# Side-chain replacements in a minibinder against an Anaerolineae response regulator

The target is a response regulator from an Anaerolineae bacterium.

Target sequence: MAFFIMHSSMMGFNQAITSNPAVLYNNEASMPTTILIIEDHLYLSLTLKRWLETKFPNCHVIEAAHGKEAIALAQHNEPNVIIVDIGPLGAEGPRLVELLKAFLPSIPIVALANYDSETSRTRVIGSGASAYIEKNTITSKLQPTVARLLASAI

Starting minibinder sequence: MKELQEFLEDVLEEFREGRVKDREDRRELERMVREFILFLTLFEILEEIAEDSGSAGSEELEELKDRAFQRLISAKNEIKRALRRVRRRERR

In silico complex, binder last:
Amino acid sequence: MAFFIMHSSMMGFNQAITSNPAVLYNNEASMPTTILIIEDHLYLSLTLKRWLETKFPNCHVIEAAHGKEAIALAQHNEPNVIIVDIGPLGAEGPRLVELLKAFLPSIPIVALANYDSETSRTRVIGSGASAYIEKNTITSKLQPTVARLLASAI
Amino acid sequence: MKELQEFLEDVLEEFREGRVKDREDRRELERMVREFILFLTLFEILEEIAEDSGSAGSEELEELKDRAFQRLISAKNEIKRALRRVRRRERR
Repeated sequence: MAFFIMHSSMMGFNQAITSNPAVLYNNEASMPTTILIIEDHLYLSLTLKRWLETKFPNCHVIEAAHGKEAIALAQHNEPNVIIVDIGPLGAEGPRLVELLKAFLPSIPIVALANYDSETSRTRVIGSGASAYIEKNTITSKLQPTVARLLASAI
Repeated sequence: MKELQEFLEDVLEEFREGRVKDREDRRELERMVREFILFLTLFEILEEIAEDSGSAGSEELEELKDRAFQRLISAKNEIKRALRRVRRRERR
């Protein structure tokens, strides 16, 4: 009920603004490119978001702490790339990648891993990740990897 | 930062060559290394944000960098102590 009331008053305001078709079509034609970060460490998540927004100023970066939250956000926001930190997950890392691909098969996944991880690149890529990046190489490798995946979108 | 990256590589080499044989020692060192990697990663990203912002980085940004660096050095020292203990035990 409250959602309908708020939505109705926003529709009246939107009609006044949308007398210019260019405003509407620019918003729809320029749907924001969206990057979803899955990272459970709050400061790393916020810092990575800020860094990505600096490197990709036309992208919208959204955050999730867990796989469940990430899937819900991705189904709602349709991100163009998912970046998932599997370093804390050990053996659960490939499983999370597999789960994300099952629910979101068209969205490329970049897995961030600890260099000391027992998880092999082969297992993570075999689970459906498009890239595997060790966290100590983020500043040199993450930006070109994300740029490549965004550019190859159909 | 090159020195810290080299330290990480040296520690990872200990694991790859099987020089940490005891299972509990390996688990504890792995935990310490995960913490080291976390703060190394955080610090390196914060440094790059500061460079992108120019020399007038915010006081908050510099404080976050300093705190990340302190945790990083603490984790390095913890790992060094743990490795010395492991090496002594395994010389027997």

All structures and effects on binding described here are inferred by computation rather than observed.

## Helix 1 and the early part of helix 2

The first step, R34Q in binder helix 2, is predicted to leave binding unchanged. Arg34 only grazes target Gly87 and Asn114, and glutamine is similarly peripheral to these residues and Pro88. Binder Gln5 also loses a hydrogen bond to target Asn136. The starting design remains the parent, the best design so far and the one each step modifies.

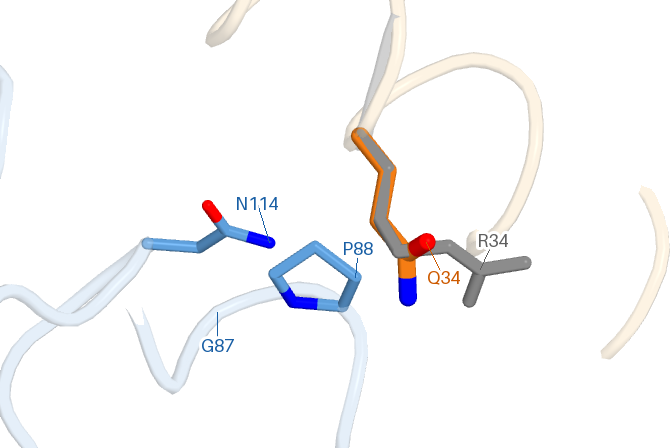
R34Q with the old binder laid onto the new pose, showing the old side chain in gray, the new one in orange, and target Gly87, Pro88 and Asn114 in blue. The close-ups each come from a single predicted structure, whose polar contacts are dashed; the text goes by what most predictions agree on, which may be fewer bonds.

E6A, in helix 1, is expected neither to help nor to hurt. Neither glutamate nor alanine keeps a steady contact with the target, which probably explains the tolerance. The parent retains Glu6.

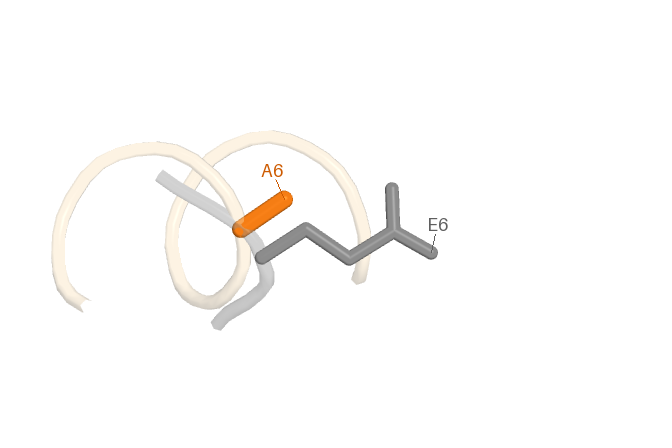
E6A, with no target residue near enough to be drawn.

With R34S, predicted binding again stays level. The small serine hydrogen-bonds to target Asn114, but a bond at the rim may do little more than replace one with water. Serine is not kept.

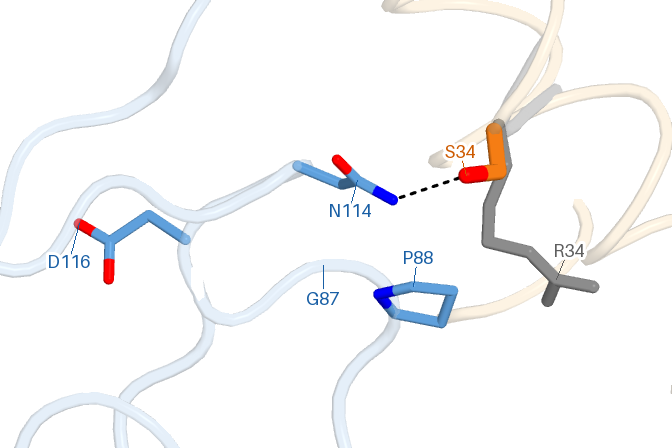
R34S beside target Gly87, Pro88, Asn114 and Asp116.

R16Y, in helix 1, brings no predicted change. Arg16 has no lasting partner on the target, whereas tyrosine rests against target Tyr115. Binder Gln5 meanwhile loses a hydrogen bond to target Asn136. The added aromatic contact yields no net benefit, and the parent stands.

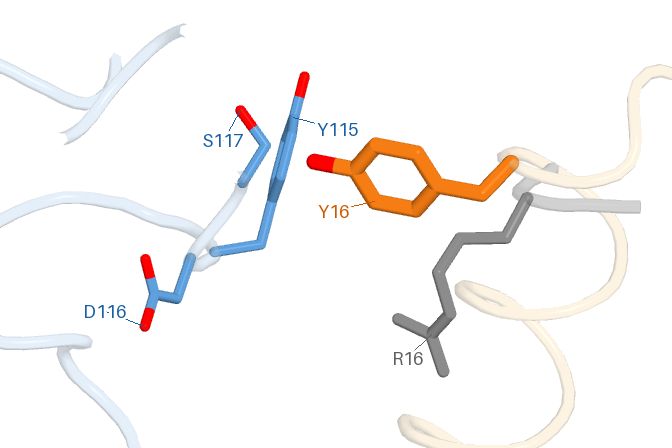
R16Y with target Tyr115, Asp116 and Ser117.

E9P is predicted to be neutral as well. Position 9 makes no stable target contact with either side chain, and the bond from binder Gln5 to target Asn136 is again lost. Proline usually strains a helix, but any cost to helix 1 does not show in this outcome. Glu9 stays.

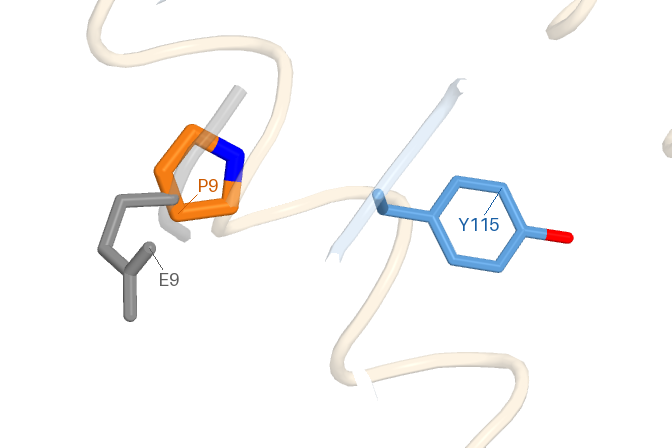
E9P near target Tyr115.

## The middle of helix 2

I45M is predicted to strengthen binding. Ile45 lies against target Thr47, Trp51 and Ile138; in this model, methionine keeps the first two and exchanges Ile138 for Leu48. Its longer, unbranched side chain plausibly reaches further into this largely nonpolar patch. In addition, binder Arg34 settles against target Asn114, and binder Thr41 gains a hydrogen bond to the backbone of target Lys135. This variant becomes the parent.

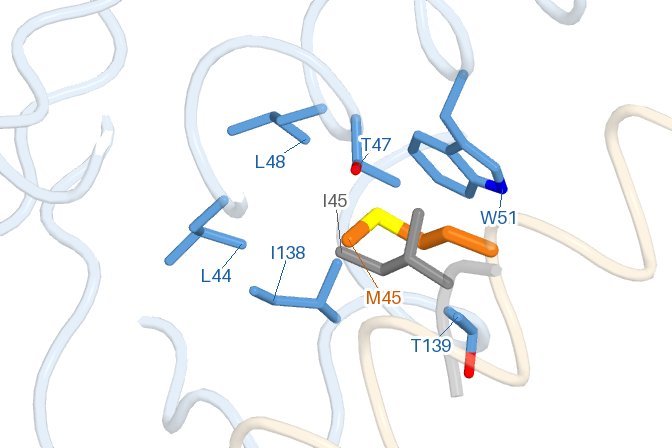
I45M among target Leu44, Thr47, Leu48, Trp51, Ile138 and Thr139.

L38A is expected to hurt. Leu38 contacts target His41 and Leu44, while alanine reaches only His41. The contacts just gained by binder Arg34 and Thr41 disappear, and new ones, from binder Arg34, Phe39 and Thr41 to target Pro88, His41 and Leu44 respectively, do not compensate. The site appears to need more nonpolar bulk than a methyl group supplies, so Leu38 is retained.

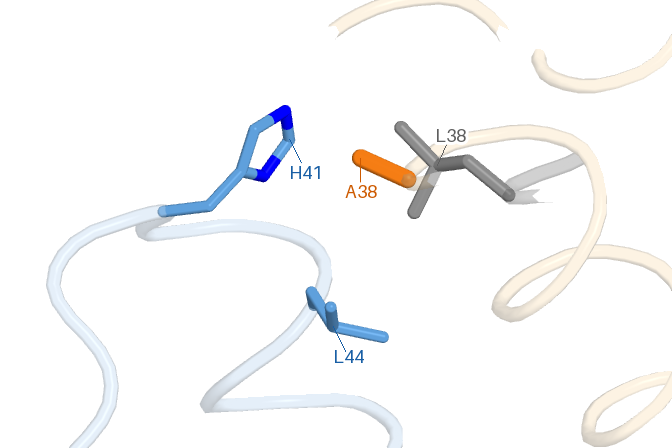
L38A facing target His41 and Leu44.

## Helix 3

L64E gives a predicted gain. Leu64 leans on target Tyr43 and hydrogen-bonds to it through the binder backbone. Glutamate gives up that packing but still hydrogen-bonds to Tyr43, and it adds a salt bridge with target Arg50. An acidic group probably suits this spot because it can serve both a polar and a positively charged neighbor. The parent now carries I45M+L64E.

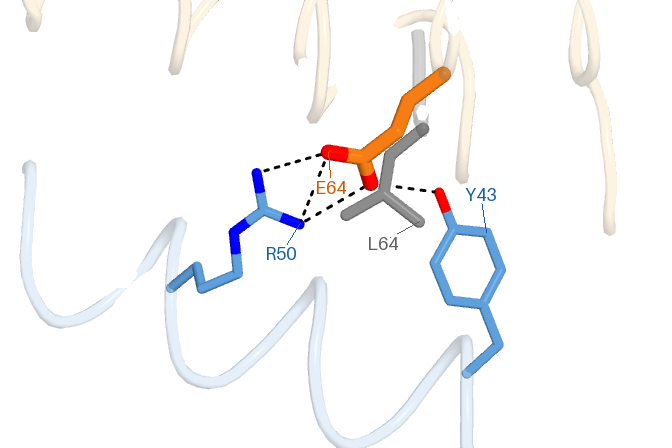
L64E with target Tyr43 and Arg50.

## Helix 2 opposite target Lys135 to Thr139

E44Q has no predicted effect on binding. Glu44 only brushes target Asn136 and Thr139, and glutamine adds an equally faint contact with target Lys135, while binder Gln5 comes to rest on Asn136. The negative charge seems dispensable, but the replacement offers no advantage and is set aside.

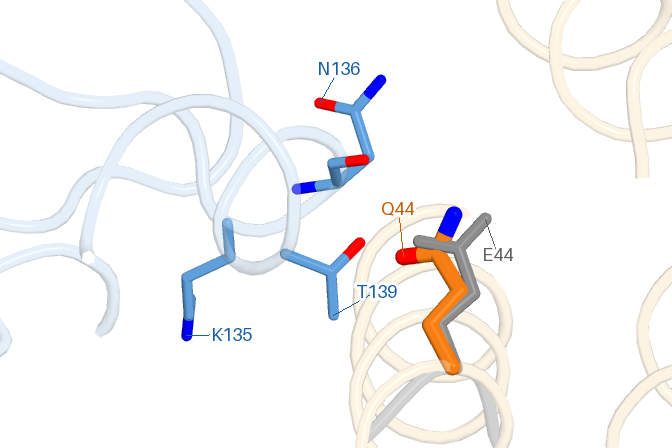
E44Q alongside target Lys135, Asn136 and Thr139.

The T41N variant is expected to bind about as well as the parent. Asparagine preserves the hydrogen bond to the backbone of target Lys135, which may be why it is tolerated, and shifts its packing from Lys135 to target Ile138. Elsewhere, binder Glu30 gains packing and a backbone hydrogen bond with target Tyr115 but approaches the like-charged target Asp116, and binder Leu8 loses contact with target Asn136. Thr41 is kept.

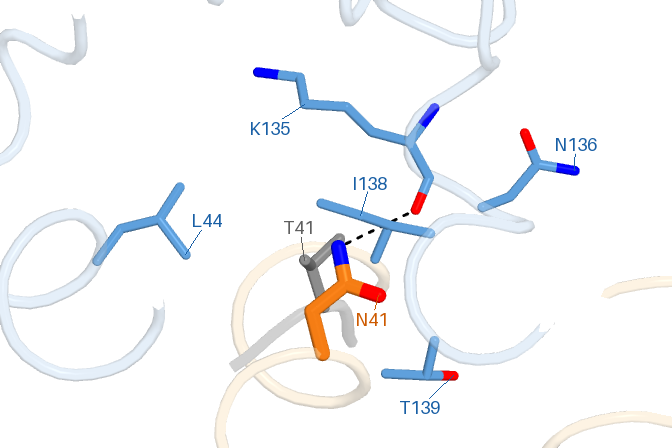
T41N among target Leu44, Lys135, Asn136, Ile138 and Thr139.

For E44N, the prediction is no change. The shorter amide skims target Asn136 and Thr139 just as glutamate does, and it is not carried forward.

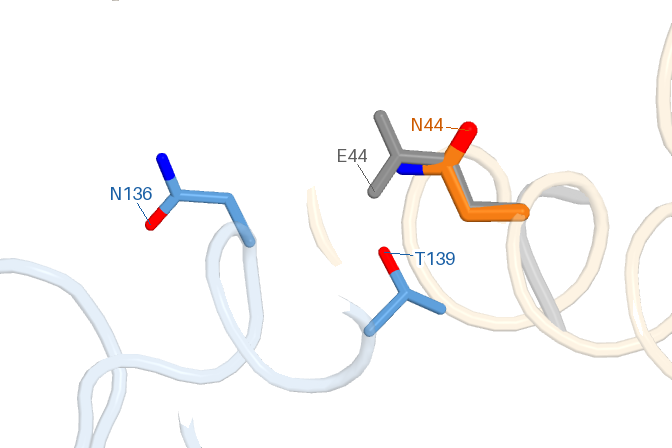
E44N near target Asn136 and Thr139.

E44R reverses the charge and is also predicted to be neutral. Arginine turns a marginal contact into a hydrogen bond with the backbone of target Asn136. Because acidic, amide and basic side chains fare alike, position 44 probably contributes little. The parent keeps Glu44.

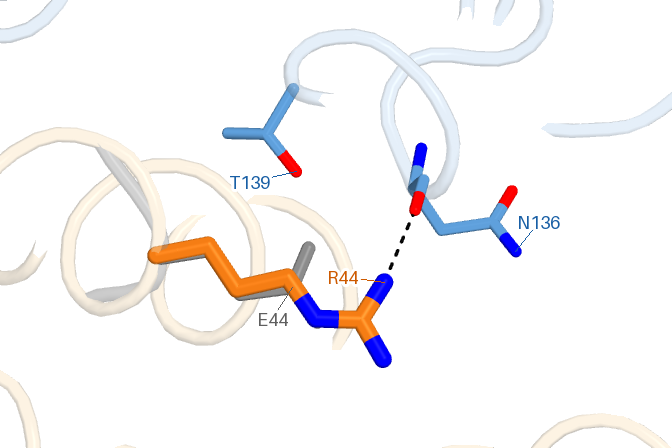
E44R beside target Asn136 and Thr139.

## Helix 2 opposite target Trp51

E48K is predicted to weaken binding. Glu48 hydrogen-bonds to target Trp51, forms a salt bridge with target Lys55, and lies against both Lys55 and Thr139. Lysine retains only the Thr139 contact. The likely reason is that it cannot accept a hydrogen bond from the tryptophan ring and carries the same charge as Lys55. The replacement is discarded.

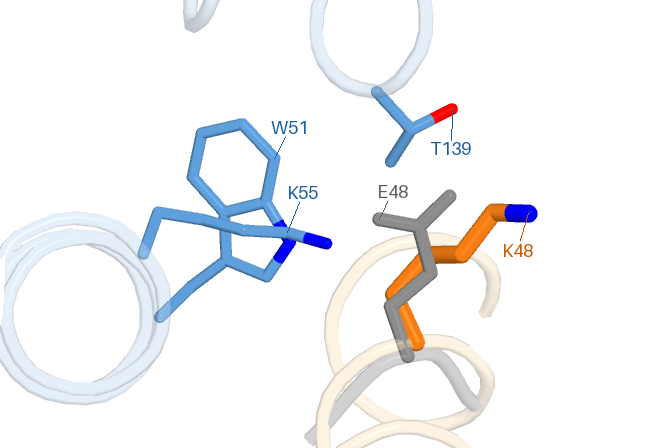
E48K with target Trp51, Lys55 and Thr139.

M45H produces a large predicted loss. In the current parent, Met45 nestles among target Thr47, Leu48, Trp51 and Ile138. The histidine variant cannot be placed reliably on the target, so it offers no contacts to interpret. A rigid, polar ring may fit poorly in a site that accepts isoleucine and methionine. Met45 stays.

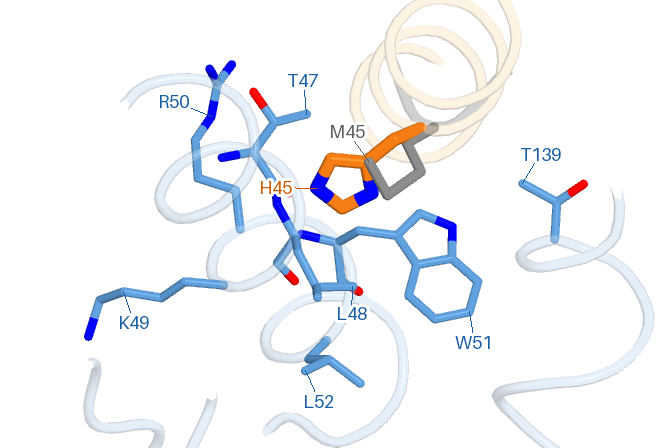
M45H laid onto the earlier design's pose, with nearby target residues including Thr47, Leu48, Trp51 and Thr139.

## The rim at target Asn114 and Tyr115

R34H leaves predicted binding about where it is. In this parent, Arg34 sits against target Asn114. Histidine keeps that contact, adds a hydrogen bond to Asn114 and touches target Tyr115, which also gains a hydrogen bond from binder Glu30. The contacts do not explain the absence of a gain, and the replacement is not adopted.

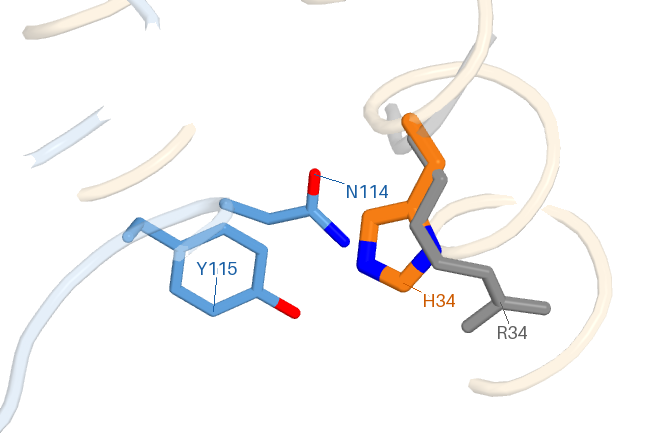
R34H next to target Asn114 and Tyr115.

## The complete interface

The best design overall carries I45M+L64E. It is predicted to bind more strongly than the starting design, and its interface is modelled with confidence.

Final minibinder sequence: MKELQEFLEDVLEEFREGRVKDREDRRELERMVREFILFLTLFEMLEEIAEDSGSAGSEELEEEKDRAFQRLISAKNEIKRALRRVRRRERR

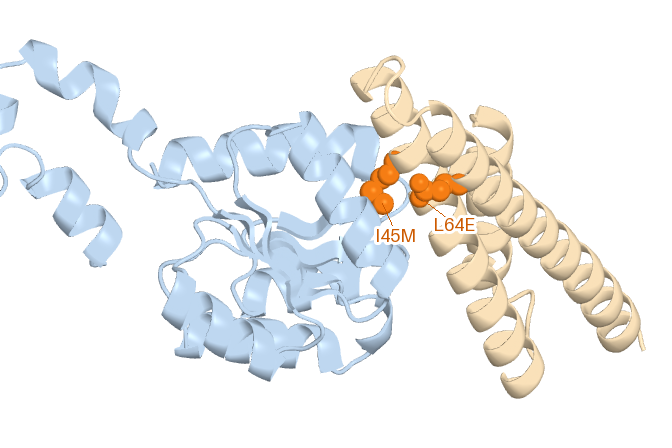
The whole final complex, with the target in pale blue, the binder in pale orange and the side chains that differ from the start as orange spheres.

The predictions favor a binder that lays a nonpolar face of helix 2 along the target helix running from Tyr43 to Lys55. At binder position 45, flexible methionine is preferred to isoleucine in the patch around target Leu48 and Trp51. At position 38, leucine supplies the bulk to span target His41 and Leu44. Binder Leu42, Leu46 and Ile49 extend this face, although no step tests them.

Beside this core, the predictions favor acidic side chains opposite the target's basic ones: binder Glu48 for target Lys55 and Trp51, and binder Glu64 for target Arg50 and Tyr43. Binder Asp52, also untested, forms another salt bridge with Lys55. Position 41 accepts either threonine or asparagine as a hydrogen-bond partner for the backbone of target Lys135.

The predictions argue against histidine at binder position 45 above all, and also against alanine at 38 and lysine at 48. Positions 6, 9, 16, 34 and 44 tolerate the replacements tried, but the extra peripheral contacts that some of these make bring no expected gain.